Nanobody substitutions against a Novosphingobium PepSY domain-containing protein

The target is a PepSY domain-containing protein from Novosphingobium, possibly a single domain of it: MVLALSVGGTAALPARAEAQNGEQGQVRKERRAGNILSSRQIEKIVLPRMSGMQYIGPEYDPAAMAYRLKFIENGKVYYVDVDARTGRIIGQSH

The starting nanobody, numbered sequentially along its chain, is: QVQLQESGGGLVQAGGSLRLSCAASGNIFRIYSIGWYRQAPGKEREFVAAIRRDGSTRYADSVKGRFTISRDNAKNTVYLQMNSLKPEDTAVYYCASSFRDYWGQGTQVTVSS

Computed backbone of the complex, before any changes:
């Protein structure tokens, strides 16, 4: 007699990222004030230049008013730093 | 080579003033925001102040009103003017670029009572 301890697949996909609304609300305020571009606008500029790499998300540095977009390829981390006010690339790894 | 170098640290009496300088390479200075961090013995490194390329600034609450950060574009140098110093300001002060990719060697500030 085989006791199948198969842990049933909990393929319950949670509802999408509802917790993101508070943080994105702050970004929307900055966009309406014209202070900075959104991370989405920055991603549209940068991601096409980085095809073939796994994008793992942005980081914002308020002291710099800059985004760092992070990528992984073959276990190595790469980044592209972008001026949040202009969308200009200001630094990158490698 | 050295891309950020601090100077101006030393021993000062409580209530006194000191000005730190951070000389940056031209490429770092033109591209990045530059800031000051400090680390006291047995504590984690903490943010002190930063200045952006356009001259706008940010300060930690613990130093606001006492410290002033400024930049001199002709000399590629960032300054930290520290007034009304307290013994708890004793630390090694570091300058750093945005996202803390480049750090200086640090300069010791000691405030005696």
């Amino acid at each position: 007699m085989v006791l199948a301890l198969s842990v049933g697949g909990t393929a319950a996909l949670p509802a999408r990222a509802e917790a993101q609304n508070g943080e994105q609300g702050q970004v929307r305020k900055e966009r309406r004030a014209g202070n900075i571009l959104s991370s989405r606008q920055i991603e549209k500029i940068v991601l096409p230049r980085m095809s073939g790499m796994q994008y793992i998300g942005p980081e914002y540095d308020p002291a710099a008013m800059a985004y760092r977009l992070k990528f992984i390829e073959n276990g190595k981390v790469y980044y592209v730093d972008v001026d949040a006010r202009t969308g200009r690339i200001i630094g990158q790894s490698h | 080579q050295v891309q950020l170098q601090e100077s101006g640290g030393g021993l000062v009496q409580a209530g006194g003033s000191l000005r730190l300088s951070c000389a940056a390479s031209g490429n770092i200075f033109r591209i990045y925001s530059i800031g000051w961090y400090r680390q006291a013995p047995g504590k984690e490194r903490e943010f002190v102040a930063a200045i952006r390329r356009d001259g706008s600034t940010r300060y930690a609450d613990s130093v606001k009103g006492r410290f002033t950060i400024s930049r001199d574009n002709a000399k590629n140098t960032v300054y930290l003017q520290m007034n009304s110093l307290k013994p708890e300001d004793t630390a090694v002060y570091y300058c750093a670029s945005s996202f803390r990719d480049y750090w200086g060697q640090g300069t010791q500030v000691t405030v005696s009572s």

All structures and binding effects described here are computed predictions, and none has been measured.

Round 1 puts glycine in place of Ser33 in the binder's CDR1. The starting design cannot be placed reliably on the target, so the serine's contacts are unknown. Predicted affinity is higher, and the glycine is carried forward. The nanobody now has a defined pose, but Gly33 only grazes target Ala63, too little to explain the gain.

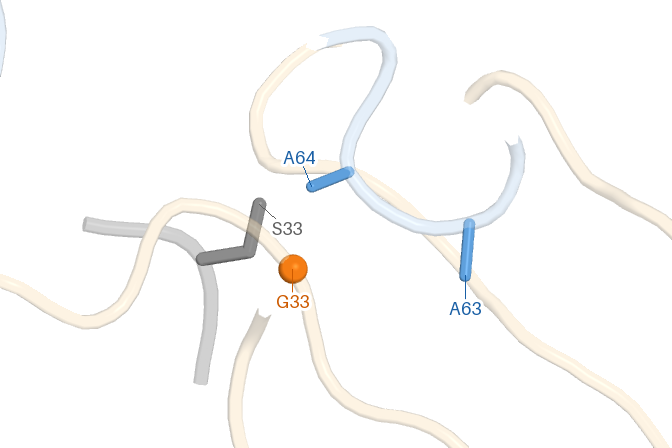
Glycine (orange) in place of binder Ser33 (gray), with target Ala63 and Ala64 in blue. Only one of the repeated predictions is pictured each time, with dashes for its possible hydrogen bonds; the text counts only contacts that most of the models share.

Round 2 tries phenylalanine in place of Arg52 in CDR2. The arginine hydrogen-bonds to the backbone of target Pro62 and Ala63 and rests against Ala64 and Met65. The calculation disfavors the substitution, and no reliable pose remains. A phenyl ring cannot donate those hydrogen bonds, which probably contributes.

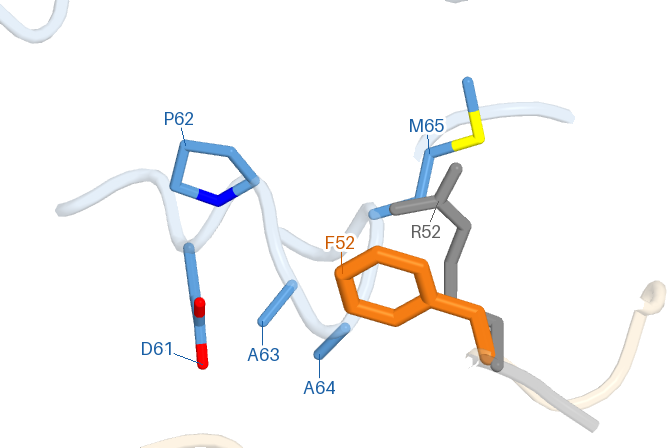
Phenylalanine in place of Arg52, overlaid on the earlier pose beside target Pro62 to Met65.

Round 3 turns to CDR3, with methionine in place of Phe99. This residue lies against target Glu59, Asp61, Ala66, Tyr67, Arg68 and Asp81, and its backbone hydrogen-bonds to that same Asp61. Predicted affinity is far lower, and the binder's placement becomes uncertain. Methionine is also hydrophobic, so this strand surface seems to need something more, perhaps a flat, rigid ring.

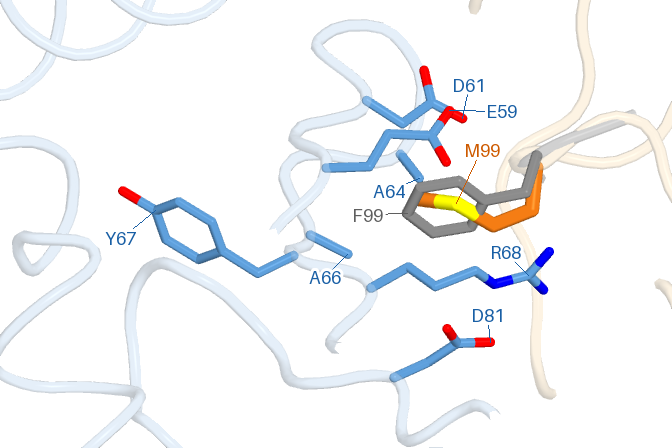
Methionine in place of Phe99, overlaid on the earlier pose near target Asp61, Ala66 and Arg68.

Round 4 combines glutamate in place of Ser98 with tyrosine in place of Phe99. The serine only brushes target Asp61 and Ala64, while the phenylalanine covers the strands. The pair is strongly disfavored and yields no dependable pose. Glutamate may repel target Asp61, or the tyrosine hydroxyl may not fit; the two effects cannot be separated.

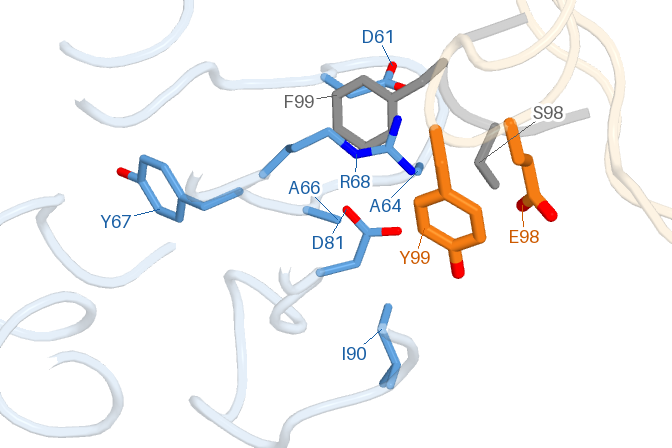
Glutamate and tyrosine in place of Ser98 and Phe99, near target Asp61, Ala64 and Arg68.

In round 5, aspartate goes in place of Phe99, whose neighbors include the target's acidic Glu59, Asp61 and Asp81. Predicted affinity is much lower than for the best design so far, with no clear pose. Aspartate likely both gives up the ring's packing and brings a negative charge among three others.

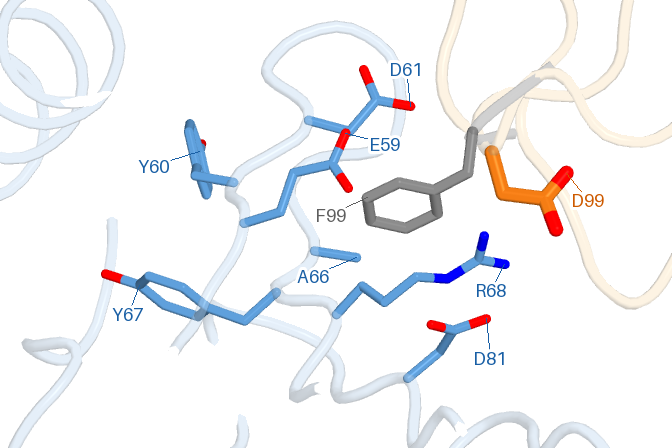
Aspartate in place of Phe99, overlaid on the earlier pose near target Glu59, Asp61 and Asp81.

Round 6 puts glutamine in place of Arg30 in CDR1 and glutamate in place of Asp54 in CDR2. Arg30 has no consistent partner at this stage, whereas Asp54 forms a salt bridge with target Arg85. The calculation disfavors the pair and cannot settle on a pose. Since glutamate keeps the charge, the contacts offer no clear explanation.

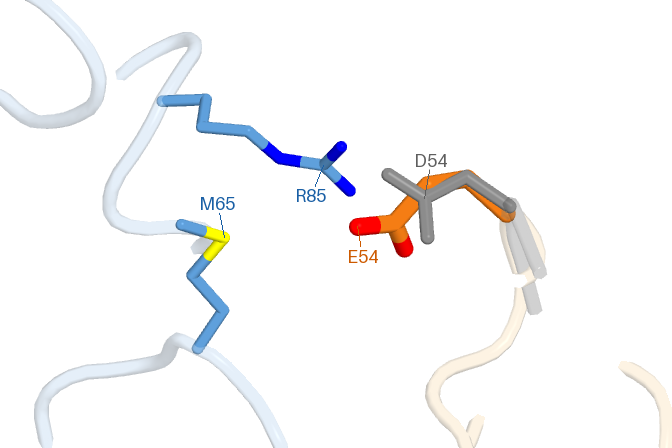
Glutamate in place of Asp54, overlaid on the earlier pose near target Met65 and Arg85.

Round 7 brings tyrosine in place of Arg52, which holds the target's Pro62 to Met65 segment, and glycine in place of Phe99, which covers the adjoining strands. Predicted affinity is far lower, and the pose is again unresolved. Removing the Phe99 ring could be enough, given the earlier rounds, though losing the arginine may add to the cost.

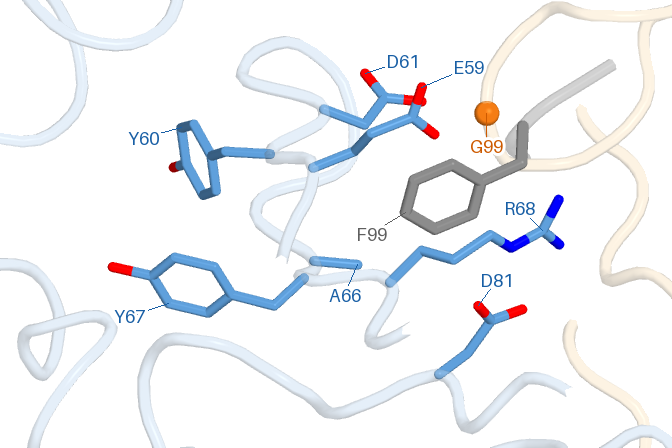
Glycine in place of Phe99, with target Glu59, Asp61, Tyr67 and Arg68.

Round 8 introduces tyrosine in place of Ser56 in CDR2 and alanine in place of Ser98. Ser56 has no lasting contact, and Ser98 lightly touches target Asp61 and Ala64. The calculation favors the pair, and both join Gly33 in the best design so far. Tyr56 packs against target Met65, while Ala98 keeps the serine's light contacts. As the pose shifts, binder Arg58 gains a hydrogen bond to the backbone of target Pro62, and binder Arg52 leaves Met65. Binder Asp54 loses its salt bridge and ends up near target Asp83. The aromatic packing plausibly helps, but neither substitution is tested alone.

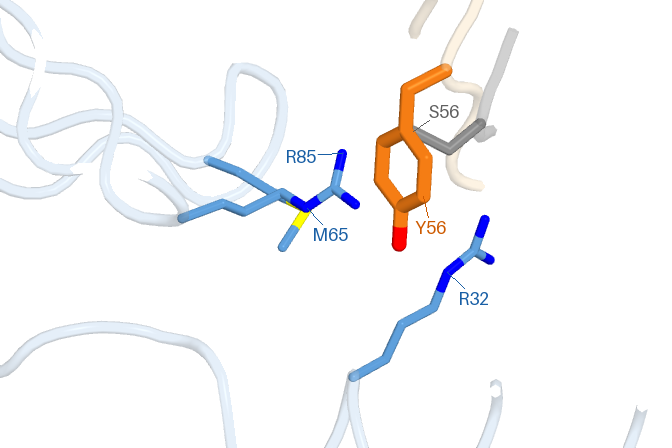
Tyrosine in place of Ser56, with target Arg32, Met65 and Arg85.

Round 9 tries arginine in place of Tyr32 in CDR1 and aspartate in place of Tyr56. These rings rest on target Ile90 and Met65, respectively. Predicted affinity is lower. In a shifted pose, binder Arg32 hydrogen-bonds to the Ile90 backbone, Asp56 pairs with target Arg85, and the binder's own Asp61 pairs with target Lys29. The new polar contacts apparently do not repay the lost packing on hydrophobic side chains.

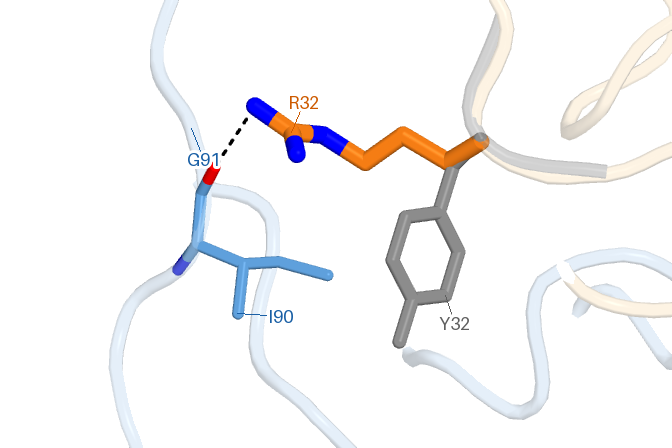
Arginine in place of Tyr32 near target Ile90 and Gly91, with the earlier binder overlaid on the new pose.

Round 10 changes the same partners of target Ile90 and Met65, with asparagine in place of Tyr32 and threonine in place of Tyr56. This pair is disfavored too. Asn32 still lies against Ile90, but Thr56 scarcely reaches Met65, which binder Arg52 touches again. The smaller side chains probably cover less hydrophobic surface.

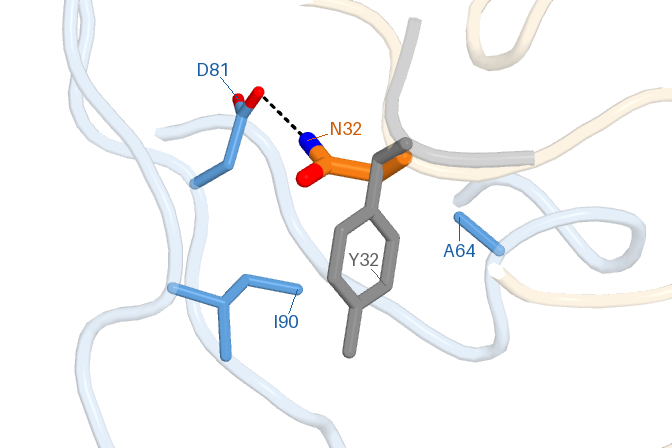
Asparagine in place of Tyr32 near target Asp81 and Ile90, with the earlier binder overlaid on the new pose.

Round 11 puts glycine in place of Arg100, a CDR3 residue that forms salt bridges with target Glu59 and Asp61. Predicted affinity is higher, and the substitution is kept. Gly100 makes no persistent contact, but the pose moves and binder Arg58 comes to rest on target Ala63. Exposed salt bridges often contribute little because their charges must shed water, and glycine may let the loop settle better around Phe99.

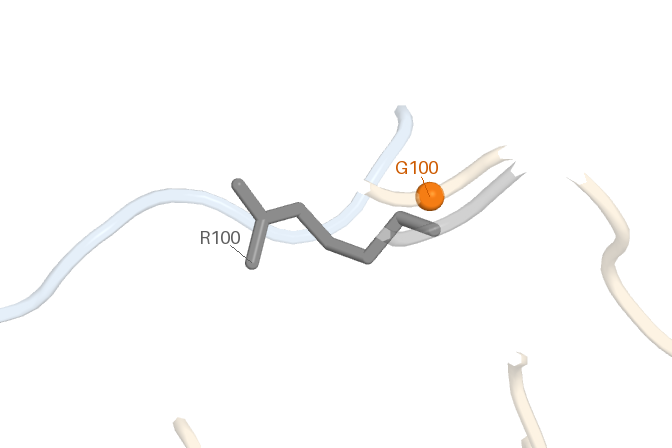
Glycine in place of Arg100, with the earlier binder overlaid on the new pose and no target residue near enough to draw.

Round 12 tests glutamine in place of Tyr32, the binder's contact with target Ile90. The calculation disfavors it. Gln32 still meets Ile90, but the pose shifts: binder Arg58 trades packing on target Ala63 for Glu30, binder Arg52 reaches target Met65, and binder Asp61 pairs with target Lys29. This lone substitution suggests that tyrosine suits the site better than a flexible amide does.

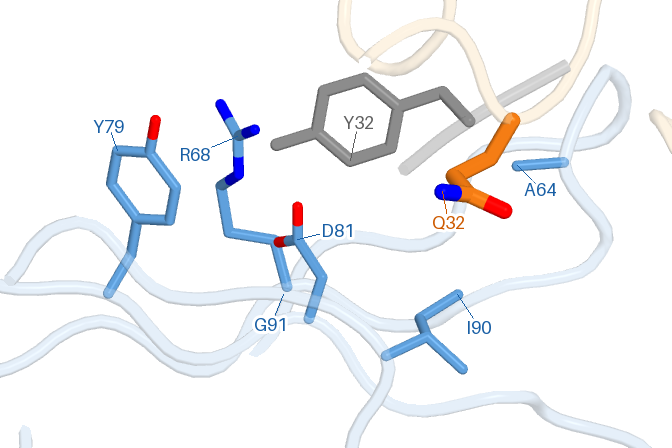
Glutamine in place of Tyr32, with target Tyr79, Asp81 and Ile90.

Round 13 places serine at two binder positions, in place of Gly33 and of Arg52. Gly33 now has no stable contact, while Arg52 lies on target Ala64 and forms a salt bridge with Asp83, close to the like-charged Arg85. Predicted affinity is far lower, with no trustworthy pose. Loss of the arginine's contacts is the likelier cause.

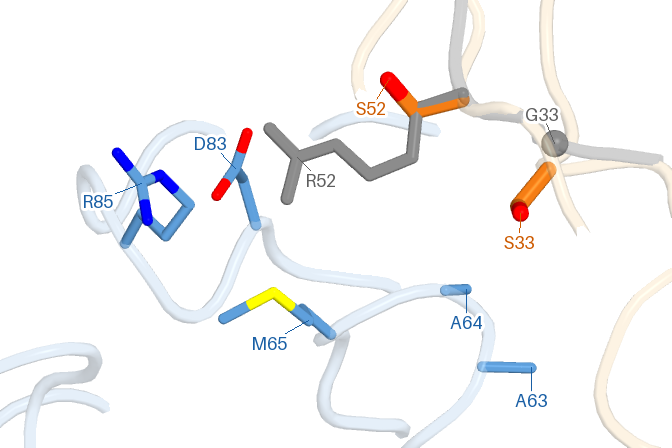
Serines in place of Gly33 and Arg52, overlaid on the earlier pose near target Ala64, Asp83 and Arg85.

Round 14 tests serine in place of Arg52 alone, opposite target Ala64 and Asp83. It is strongly disfavored, and again no pose is secure. This substitution is therefore enough for a large predicted loss, presumably because serine supplies neither the reach nor the charge.

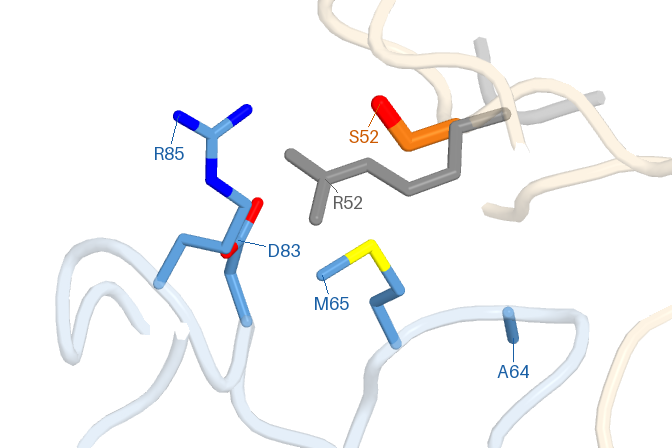
Serine in place of Arg52, with target Ala64, Met65, Asp83 and Arg85.

Round 15 probes the same contacts with valine in place of Arg52. Predicted affinity is lower, though the drop is smaller than with serine. Val52 keeps the packing on target Ala64 but cannot pair with Asp83, and in the altered pose binder Asp54 regains target Arg85. Nonpolar packing seems to replace only part of what arginine does.

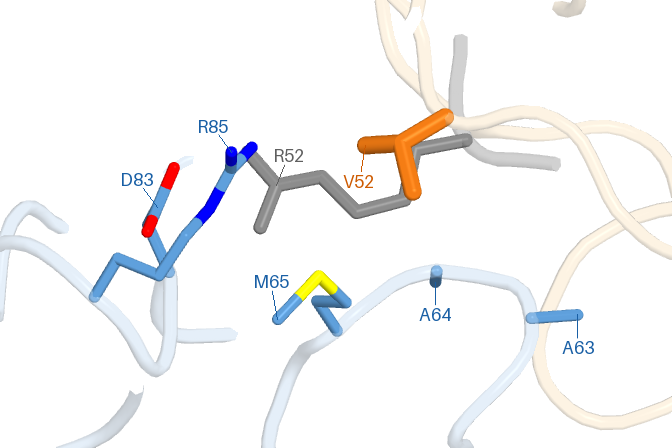
Valine in place of Arg52, with target Ala64, Asp83 and Arg85.

Round 16 uses leucine in place of Ile31 in CDR1 and histidine in place of Ala98. Ile31 has no regular partner, and Ala98 skims target Asp61 and Ala64. The calculation disfavors the combination. Leu31 grazes target Asp81, Gln92 and His94, and His98 presses on Ala64. Binder Arg52 now reaches target Ile90 and nears Arg88, which pairs with binder Asp54, while binder Arg58 loses its salt bridge to target Glu30. The bulkier histidine may push the binder out of its preferred position, though leucine could share responsibility.

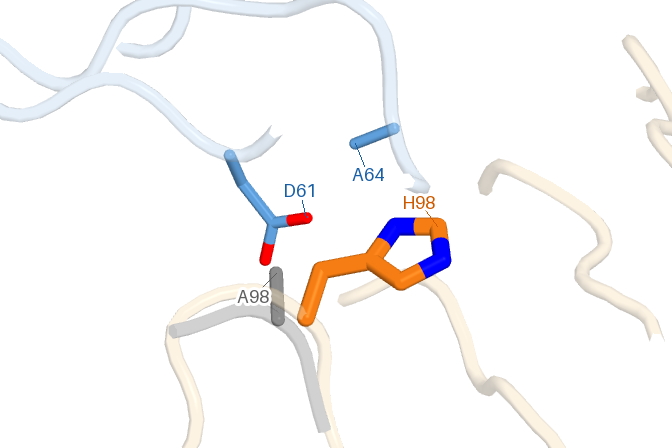
Histidine in place of Ala98 near target Asp61 and Ala64, with the earlier binder overlaid on the new pose.

Round 17 puts serine in place of Tyr56, which by now lies against both Met65 and Arg85 of the target. Predicted affinity is much lower. Ser56 makes only glancing contact with Arg85. The pose changes, with binder Asp54 pairing with Arg85 and binder Arg58 sliding from target Ala63 to Pro62. This single reversal shows that the tyrosine matters to the prediction, probably because its ring spans two long target side chains.

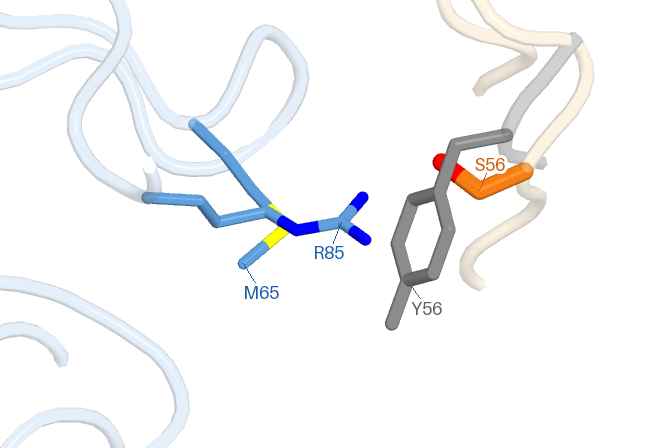
Serine in place of Tyr56, with target Met65 and Arg85.

Round 18 introduces serine in place of Phe29 and serine in place of Gly33, two CDR1 residues without sustained target contacts. The calculation favors the pair, and both are carried forward. In the adjusted pose Ser33 packs against target Ala64, while Ser29 has no steady partner. This reverses round 1, so the preference at position 33 may depend on the surrounding substitutions. Alternatively, removing Phe29 may help by reshaping the loop.

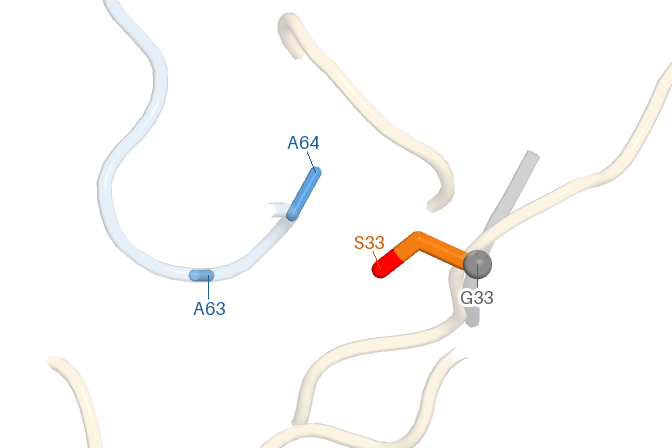
Serine in place of Gly33, with target Ala63 and Ala64.

Round 19 combines arginine in place of Tyr32 with phenylalanine in place of Arg52. Tyr32 now hydrogen-bonds to target Asp81 and packs against it and Ile90. Arg52 hydrogen-bonds to the backbone of target Ala64 and Met65 and pairs with Asp83. Predicted affinity is far lower. In a shifted pose, binder Arg32 lies on Ile90 and bonds to its backbone, and Phe52 contacts target Ala63, Ala64, Met65 and Arg85. Binder Tyr37 reaches Ala63, but Phe99 loses target Tyr60. The added packing probably cannot replace the lost polar contacts.

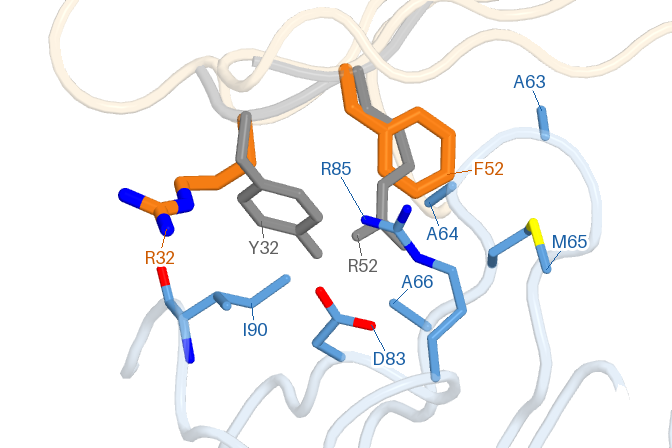
Arginine and phenylalanine in place of Tyr32 and Arg52, with target Ala64, Met65, Asp83 and Ile90.

The best design overall comes from round 18, with far higher predicted affinity than the start and a confidently modelled interface. It carries Ser29, Tyr56, Ala98 and Gly100, with position 33 back to serine.

Its sequence is: QVQLQESGGGLVQAGGSLRLSCAASGNISRIYSIGWYRQAPGKEREFVAAIRRDGYTRYADSVKGRFTISRDNAKNTVYLQMNSLKPEDTAVYYCASAFGDYWGQGTQVTVSS

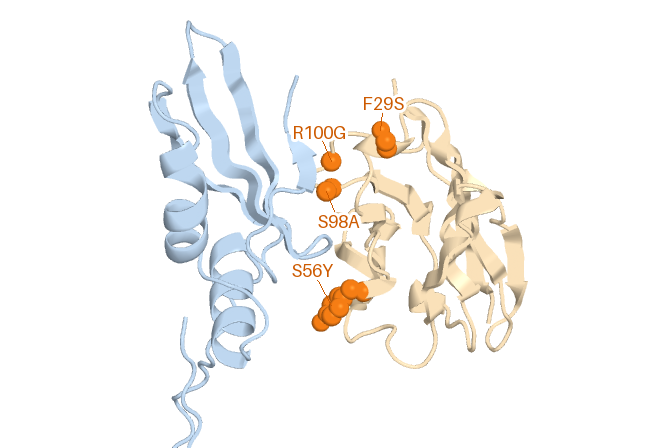
The final complex, with the target pale blue, the binder pale orange and the side chains that differ from the start as orange spheres.

The predictions favor a binder that surrounds the target's Pro62 to Ala64 loop and lays aromatic rings on the neighboring strands. Position 99 is best served by phenylalanine, lying across target Glu59 to Asp61, Ala66 to Arg68 and Asp81. Tyrosine is preferred at 56, against target Met65 and Arg85, and at 32, against target Asp81 and Ile90. Arginine at 52 combines backbone hydrogen bonds with a salt bridge to target Asp83. Binder Arg58 links target Glu30 to the loop, framework Phe47 and CDR2 Ala50 meet target Ala63, and binder Asp101 pairs with target Arg68, although none of these four is varied. Binder Arg30 also ends up hydrogen-bonded to target His94.

Around binder Phe99, the calculation favors small residues: glycine at 100 and, less certainly, alanine at 98. It disfavors replacing Phe99 or Arg52, or exchanging either interface tyrosine for a smaller or charged residue, even when new salt bridges appear in return.